# Editing a helical minibinder against a bacterial CBS domain-containing protein

The target is a bacterial CBS domain-containing protein.

Target sequence: MKIREIMTRDVQTVRPDDSIRRAAQLMDQLNVGILPVCEGRDLVGVVTDRDITVRAISAGKLPDRCKVAEVMTANPRYCYEDDPVGSVTELMAGQQIRRVPVVDRNDRLTGIVSLGDLATEAKNDRAVQGALERISSPSQPDRS

Starting binder: SEALRELAREILEREREERLEEIAGLRRKLPESSSEELRELLREGERILERSFARDLAEVMEGPGEEAEARFEADLEAYERER

This is the structural model for those sequences.
């Protein structure tokens, strides 16, 4: 099963020069904790609610004056439309992220995929099942 | 299957607890002299966290659609009462 079969195509984004106040407002409106950061259609980063709280608080920066580019992750984790769902499940688990941007072959944003998409739409995929089972196992010494 | 949804639920709840503890740690480190804007940002961050996890949980448990929206609203209300 491929990511393009389960991904959400209508993706809201922010720009690197948007304020972190704007990013937080959009996160609140959409009930999400991560937004793709784009210049036009080019994916240039991701910004999370954690980036806003931890990085802006640590720097003492005011929300209206701090830009997304100052707190974002500039080398974002992303996947391709034709990636197998199992590999993206491993990415989510390993990075402790619940949503992953999806790009085309030109690295332009085309969608987003969530843990919910994988758990519901890819539930019969053995690689997805195996990845979630490894992640959910209690008290493993070498966490995956 | 139902087993896979339960595994995903466990992952989500563990991540939520870790992120709430991180916010609590930030709150403890924030000087009382800090600006109200920084305190409001921390409160907004906690609200975003709770709402985003409630949305993700609803999608895991019900899939997309009307049933997920109903669960999201119910779970969000429950999380807010317990905070």
């Amino acid at each position: 099963m491929k990511i393009r079969e389960i991904m959400t195509r209508d993706v809201q984004t922010v720009r690197p020069d948007d304020s972190i106040r704007r990013a937080a407002q959009l996160m609140d409106q959409l009930n999400v904790g991560i937004l793709p950061v784009c210049e036009g259609r080019d994916l240039v980063g991701v910004v999370t609610d954690r980036d806003i709280t931890v990085r802006a608080i640590s720097a003492g920066k005011l929300p209206d004056r701090c830009k997304v580019a100052e707190v974002m992750t500039a080398n974002p984790r992303y996947c391709y439309e034709d990636d197998p769902v199992g590999s993206v499940t491993e990415l989510m688990a390993g990075q402790q992220i619940r949503r992953v941007p999806v790009v085309d072959r030109n690295d332009r944003l085309t969608g987003i995929v969530s843990l919910g998409d994988l758990a519901t739409e890819a539930k019969n995929d053995r690689a997805v099942q195996g990845a979630l089972e490894r992640i959910s196992s209690p008290s493993q010494p070498d966490r995956s | 299957s139902e087993a896979l949804r339960e595994l995903a639920r466990e992952i989500l709840e563990r991540e939520r607890e870790e992120r709430l503890e991180e916010i609590a740690g930030l709150r403890r480190k924030l000087p009382e002299s800090s600006s109200e804007e920084l305190r409001e940002l921390l409160r907004e961050g906690e609200r975003i966290l709770e709402r985003s996890f409630a949305r993700d949980l609803a999608e895991v448990m019900e899939g997309p659609g009307e049933e997920a929206e109903a669960r999201f609203e119910a779970d969000l209300e429950a999380y807010e009462r317990e905070r």

All structures and outcomes here are a model's predictions, and none has been checked by experiment.

## Step 1: L42F, V60I and E82R

With L42F, V60I and E82R, the binder is predicted to bind far worse than the starting design, our first parent. Of the three original residues, only V60 on helix 2 reaches the target, grazing its L115, G116, A119 and T120. L42, on the same helix, and E82, on helix 3, have no stable partner. The model cannot place the variant reliably, and such light contacts do not explain the loss. The parent stays.

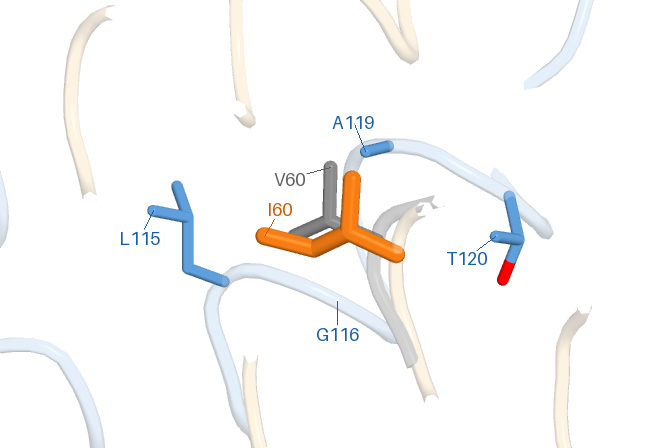
Binder edit V60I beside target L115, G116, A119 and T120, with the old side chain in gray, the new one in orange and target residues in blue. Here and below, any dashes link polar atoms that lie close in one sampled model; the description keeps to bonds found in a majority of the models.

## Step 2: S52F, E69R and E82R

S52F, E69R and E82R together give a much lower predicted affinity, and the set is dropped. In the parent, S52 on helix 2 rests against target V32, while both glutamates sit on helix 3 without lasting target contacts. The edits add an aromatic ring at the interface and reverse two charges outside it. With no dependable pose, we cannot separate those effects.

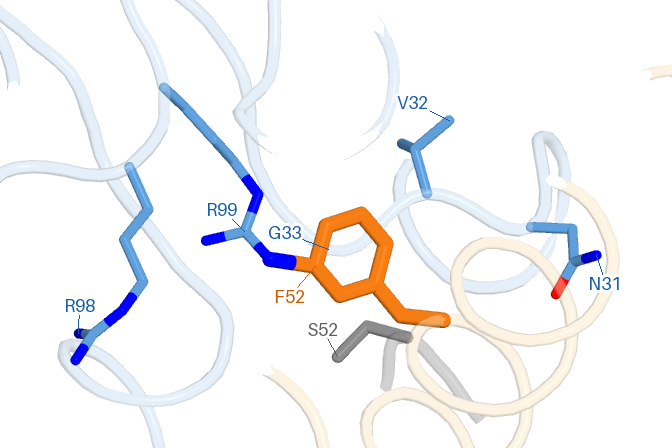
Binder edit S52F among target N31, V32, G33, R98 and R99.

## Step 3: E10N and G63H

The pair E10N and G63H is less likely to bind, by the model, and is not kept. Binder E10 on helix 1 only brushes target S136, and the binder's loop residue G63 does the same with target T120. One edit removes a charge and the other adds a ring, but the variant's placement is uncertain and the cause remains open.

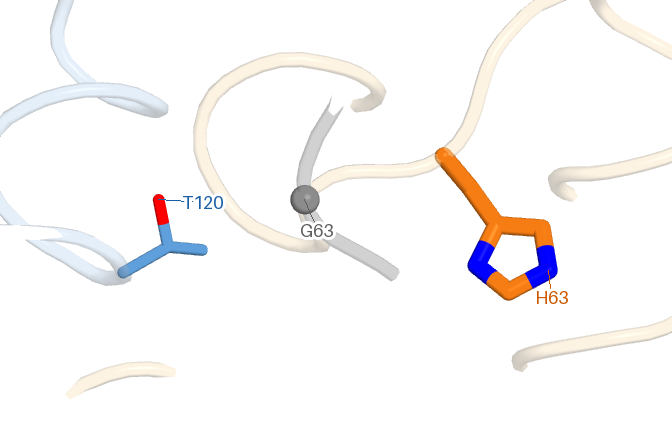
Binder edit G63H near target T120, with the variant laid onto the parent's pose.

## Step 4: A8E, E22D and S52F

Combining A8E, E22D and S52F raises predicted affinity, and this design becomes the parent. Where serine met only target V32, F52 lies against target M27, D28, N31, V32, G33 and D49. A broad ring is well suited to covering methionine, valine and the exposed backbone of a glycine. On helix 1, E8 keeps alanine's contact with target L115, and the shorter D22 still touches target V54 and forms a salt bridge with target R50.

The pose also shifts: binder L7 gains target A93 and L115 while losing E133, and binder I11 trades target I135 for Q96. The ring is a tempting explanation, but it was also present in step 2, so its company matters and the gain belongs to the set.

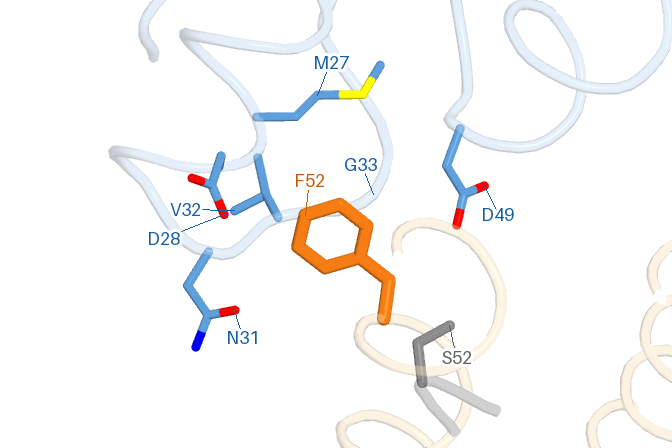
Binder edit S52F with target M27, D28, N31, V32, G33 and D49, the old binder laid onto the new pose.

## Step 5: I11N, L38E and V60A

I11N, L38E and V60A make binding far less likely, by the model, so the parent stands. Binder I11 sits against target Q96, I97 and R98. Binder L38 only skims target I57 and G60, and binder V60 skims target R98. No reliable complex emerges. All three edits remove nonpolar surface, and I11, the most engaged of them, is a reasonable suspect.

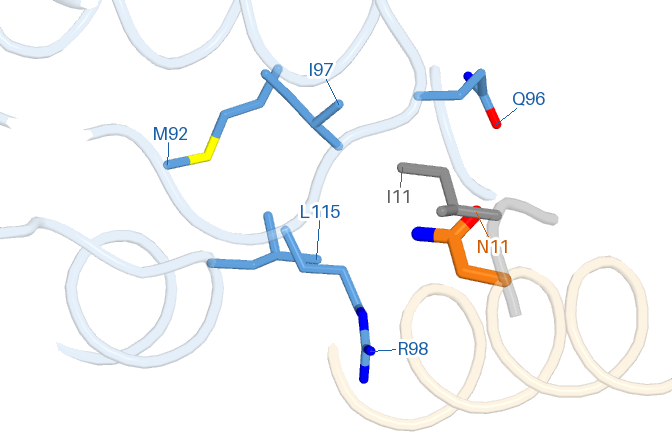
Binder edit I11N beside target M92, Q96, I97, R98 and L115.

## Step 6: D22P, L49P and F52L

Predicted affinity falls steeply with D22P, L49P and F52L, which are discarded. The edits remove the acid paired with target R50, the leucine lying on target D49 and T53, and the ring over target V32. Proline lacks the backbone NH that a helix needs, so placing one in each binding helix may distort both, although there is no trustworthy pose to inspect.

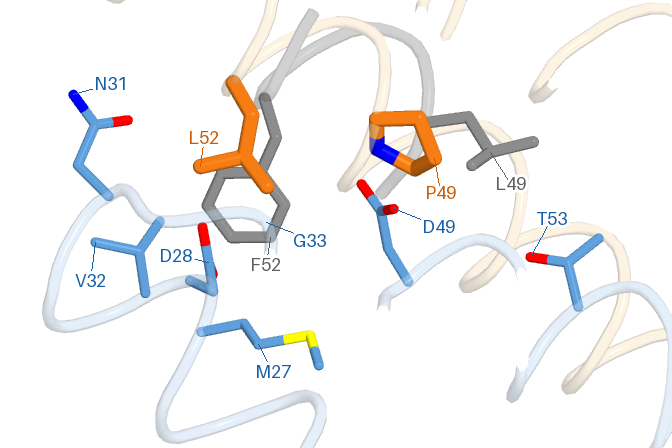
Binder edits F52L and L49P with target M27, D28, N31, V32, G33, D49 and T53.

## Step 7: R19H, F52L and R55E

The variant carrying R19H, F52L and R55E is predicted to bind much worse and is set aside. In the parent, R19 forms a salt bridge with target D49, and R55 leans on target N31. Histidine is shorter than arginine and mostly neutral, while glutamate reverses the charge. This is the second F52L variant that the model cannot place, which suggests, without isolating it, that leucine is a poor substitute for the ring.

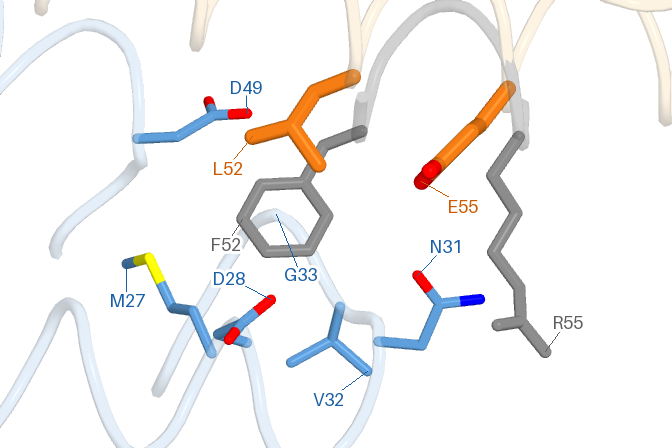
Binder edits F52L and R55E near target M27, D28, N31, V32, G33 and D49.

## Step 8: E18Q, L49I and V60I

E18Q, L49I and V60I lower predicted affinity, leaving the parent in place. Binder L49 rested on target D49 and T53, whereas I49 only grazes target V54. Q18 and I60 lose their predecessors' faint contacts with target R50 and R98, respectively. The binder shifts, gaining a salt bridge from its E8 to target R98 but losing the one from its R19 to target D49. Isoleucine branches closer to the backbone than leucine, so shape may matter at binder position 49.

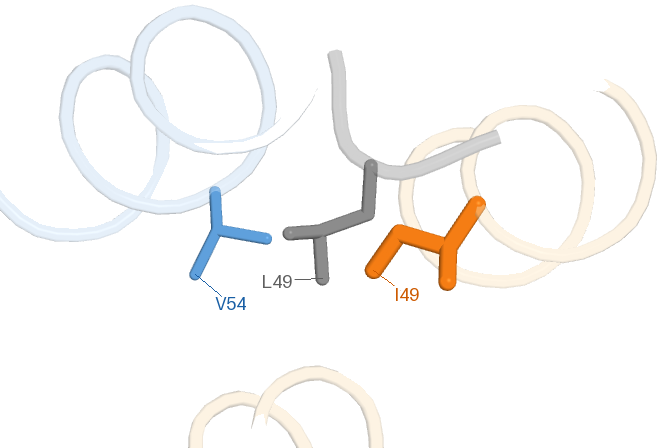
Binder edit L49I near target V54, with the old binder laid onto the new pose.

## Step 9: R14K and R55L

With R14K and R55L, predicted affinity is essentially unchanged, and the parent is retained. Binder K14 still touches target Q96 but lacks arginine's hydrogen bond to it. Binder L55 keeps the contact with target N31, and nearby binder R51 gains hydrogen bonds to target N31 and the backbone of D28. Neither replaced arginine seems essential, though gains may be offsetting losses.

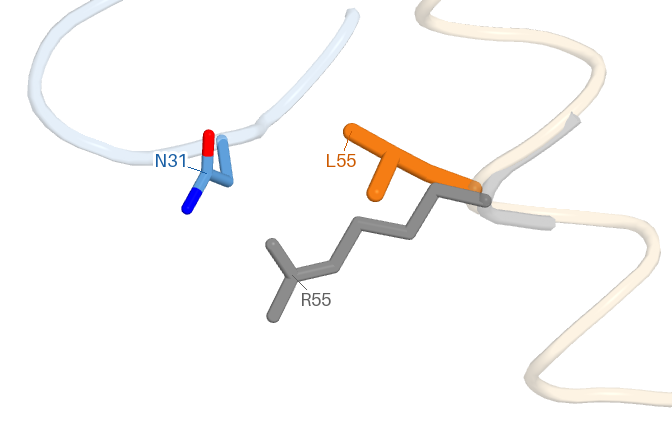
Binder edit R55L against target N31.

## Step 10: K29E, L49F and R55K

By the model, K29E, L49F and R55K leave the design far less likely to bind, and none is carried forward. The parent's K29 touches target S58, its L49 touches target D49 and T53, and its R55 touches target N31. Since leucine was tolerated at binder position 55 in step 9, suspicion falls more on the bulk of F49 or the charge reversal at 29. The pose is too uncertain to decide.

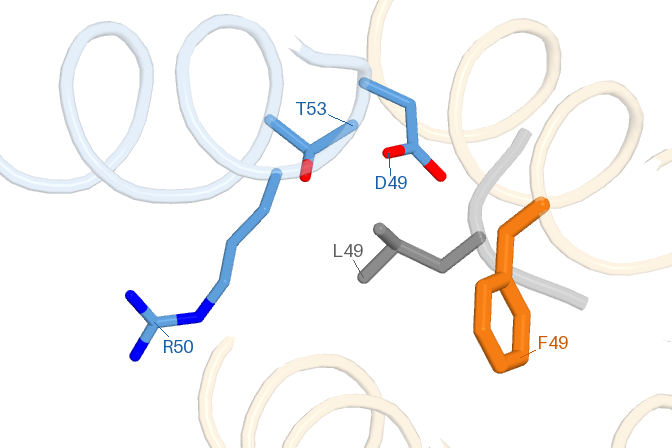
Binder edit L49F beside target D49, R50 and T53.

## Step 11: L41N, E50L and E69R

L41N, E50L and E69R yield a design predicted to bind far better, which takes over as the parent. On helix 2, N41 meets target I57 and P63 just as leucine did. Binder positions 50 and 69 have no stable target contact before or after.

Elsewhere, binder L38 settles onto target G60, and binder R51 hydrogen-bonds to target N31 and the backbone of D28. The salt bridges from binder R19 to target D49 and from binder E59 to target R99 disappear. This exchange does not readily explain so large a gain. The edits may act through the binder's own fold or its less negative charge, and none can be credited alone.

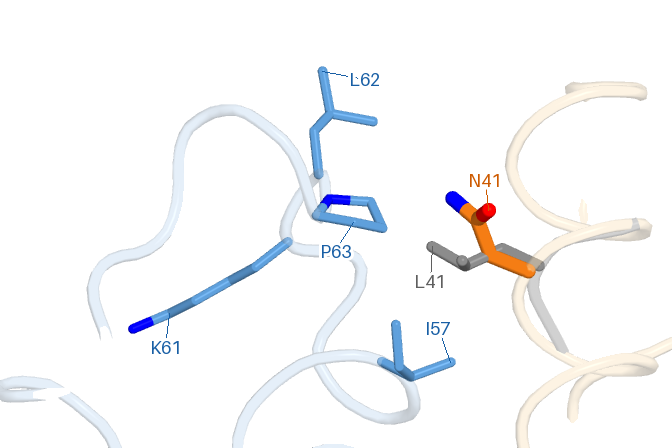
Binder edit L41N with target I57, K61, L62 and P63.

## Step 12: R5Q, E10D and F52I

After R5Q, E10D and F52I, predicted affinity is much lower, so the parent holds. Binder R5 lay against target A119 and hydrogen-bonded to T120, and Q5 does neither. Binder position 10 remains without a partner. Binder I52 keeps target V32, G33 and D49 but no longer reaches M27 or N31, and binder R51 loses its bond to the backbone of target D28. Both helices thus give up contacts, and either loss could contribute.

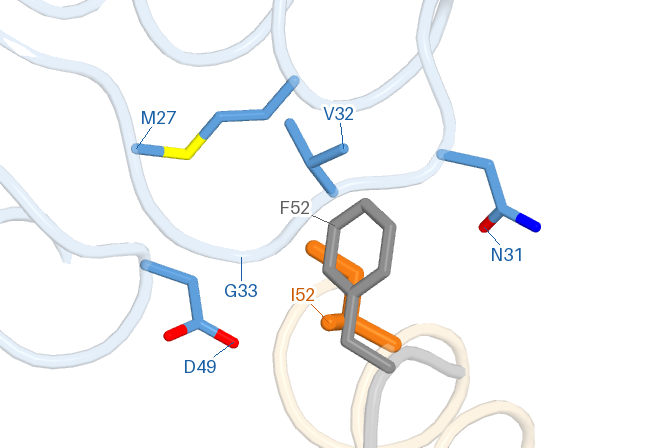
Binder edit F52I among target M27, N31, V32, G33 and D49.

## Step 13: I11L, R19Q and L49T

The combination of I11L, R19Q and L49T is predicted to bind far worse and is rejected. Binder R19 sits close to target R50, so glutamine could ease a repulsion. However, the other edits reshape binder I11, which lies on target Q96 and R98, and shorten binder L49, which lies on target D49, R50 and T53. The model finds no convincing pose, perhaps because both nonpolar contacts are disturbed at once.

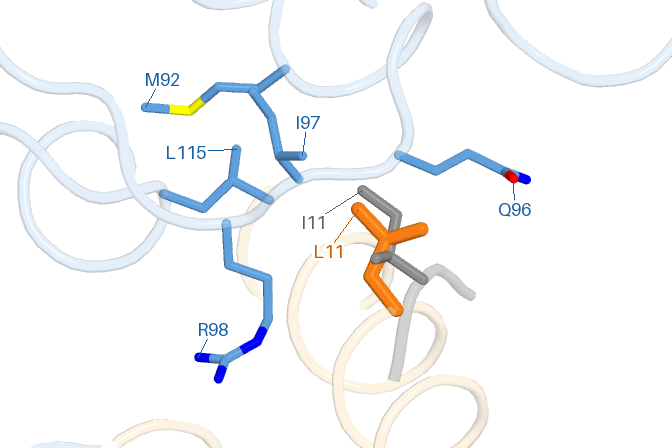
Binder edit I11L near target M92, Q96, I97, R98 and L115.

## Step 14: E10Q, I11A and E15R

E10Q, I11A and E15R sharply reduce predicted affinity, and the parent is unchanged. Binder E10 has no lasting contact to lose. Alanine removes most of the side chain that met target Q96 and R98, and E15R replaces an acid paired with that same R98 by a positive charge. Both changes plausibly hurt, though the variant has no reliable placement to show it.

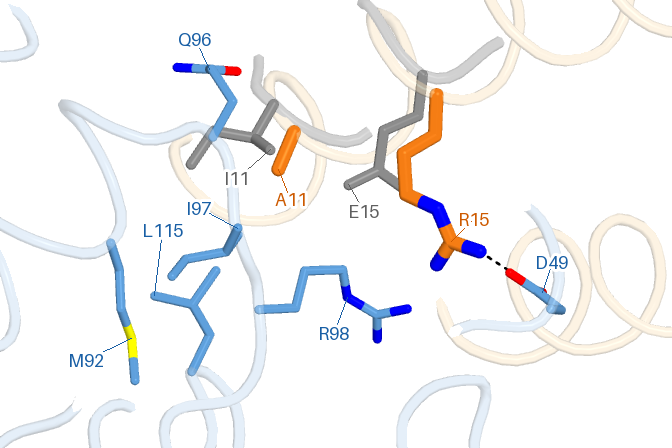
Binder edits I11A and E15R with target D49, M92, Q96, I97, R98 and L115.

## Step 15: R14K and D22F

With R14K and D22F, the model rates binding as far less likely, and the pair is dropped. The complex is poorly defined. R14K, next to target Q96, was tolerated in step 9, which points toward D22F. Binder D22 touches target V54 and pairs with target R50, and phenylalanine gives up that salt bridge while demanding more room.

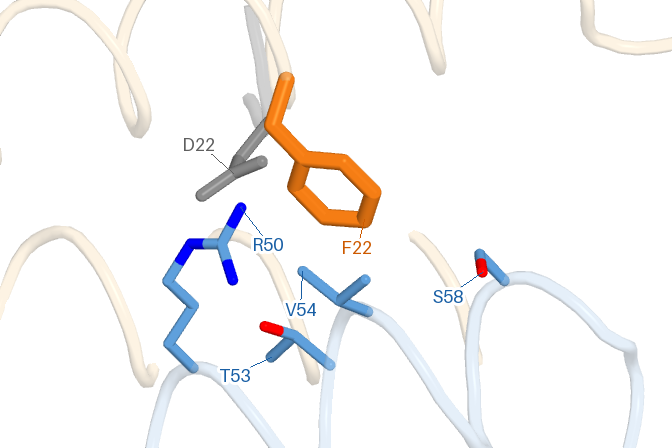
Binder edit D22F beside target R50, T53, V54 and S58.

## Step 16: I11A, R14E and D56L

A design with I11A, R14E and D56L is predicted to bind much worse than the parent, which stays. Binder D56 on helix 2 forms salt bridges with target R98 and R99, and leucine can make neither. Trimming binder I11 takes more packing from target R98, while R14E reverses a charge beside target Q96. No clear pose results, but as in step 14, weakened support around target R98 is a plausible cause.

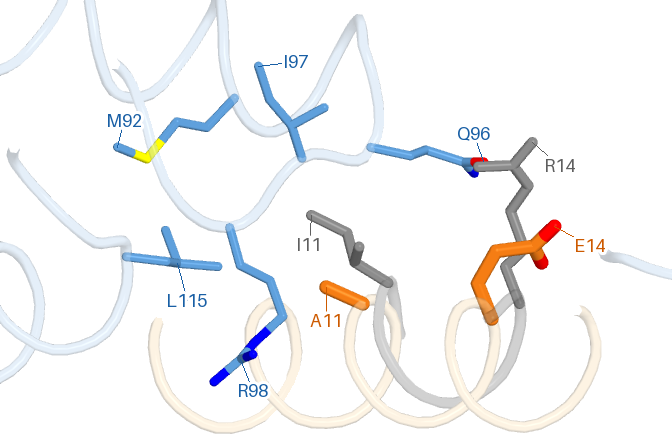
Binder edits I11A and R14E near target M92, Q96, I97, R98 and L115.

## Step 17: L7A, E37W and F52Q

Predicted affinity is far lower for L7A, E37W and F52Q, and they go no further. Alanine cuts back the binder leucine lying on target A93 and L115. Tryptophan adds bulk where binder E37 just reached target L62, and glutamine puts a flexible polar group in place of the ring covering target M27 and V32. Lost nonpolar packing would fit the result, although the model cannot seat this variant with confidence.

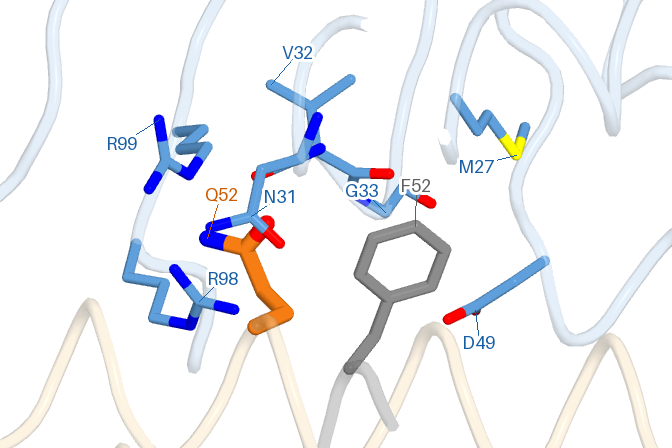
Binder edit F52Q with target M27, N31, V32, G33, D49, R98 and R99.

## Step 18: R14G and G63I

R14G and G63I make the design more likely to bind, by the model, and both are kept. Binder G14 gives up arginine's contact with target Q96, and I63 in the binder's loop has no stable target contact, like the glycine before it. The gains lie elsewhere. Binder R19 recovers its salt bridge to target D49 and no longer sits close to target R50, binder E59 pairs again with target R99, and binder R51 rests against target D28. The effect appears indirect and cannot be assigned to either edit.

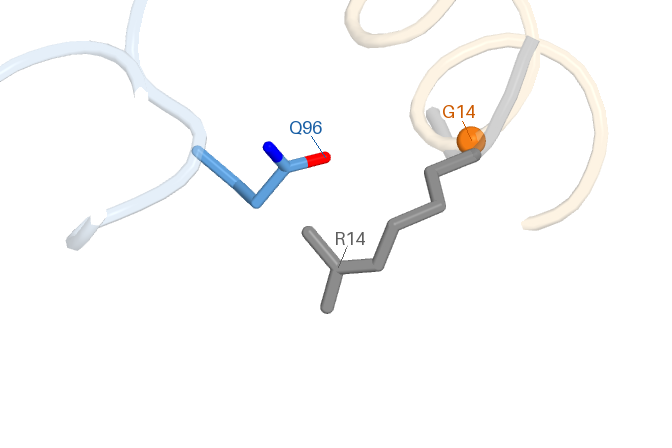
Binder edit R14G beside target Q96.

## The design carrying A8E, R14G, E22D, L41N, E50L, S52F, G63I and E69R

The best design comes from step 18 and includes the edits kept in steps 4 and 11. It is predicted to bind far better than the start, with a confidently modelled interface.

Final binder: SEALRELEREILEGEREERLEDIAGLRRKLPESSSEELRENLREGERILLRFFARDLAEVMEIPGEEARARFEADLEAYERER

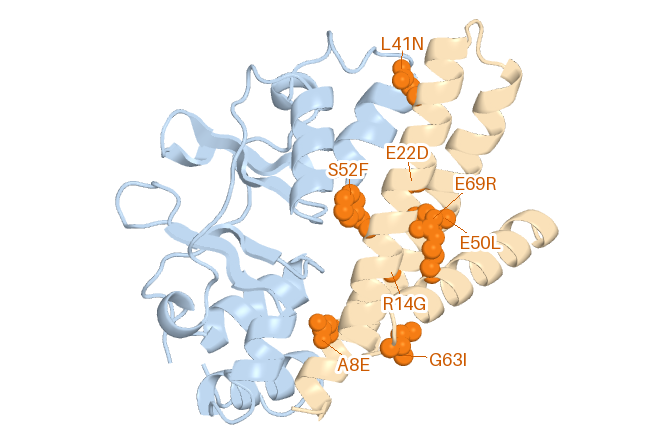
The whole final complex, with the target in pale blue, the binder in pale orange and the side chains that differ from the start as orange spheres.

## What this target wants from a binder

The predictions favor two helices bearing well-fitted nonpolar side chains. On helix 2, they prefer phenylalanine at 52, spanning target M27, N31, V32, G33 and D49, and leucine at 49, against target D49, R50 and T53. On helix 1, they favor L7 against target A93 and L115, and I11 against target Q96, I97 and R98.

Around that packing, they favor complementary charges: binder acids at 15 and 56 for target R98, at 22 for target R50 and at 59 for target R99. Binder arginines at 19 and 51 meet target D49 and D28, and another at 5 hydrogen-bonds to target T120. Binder positions 14, 41 and 55 appear more tolerant, and edits outside the interface feature in two of the gains.

The predictions argue against helix prolines, removing the acids that face target R50 and R98, and replacing binder I11, L49 or F52, even with similar nonpolar residues. Because every step combines edits, these preferences for individual positions remain inferences.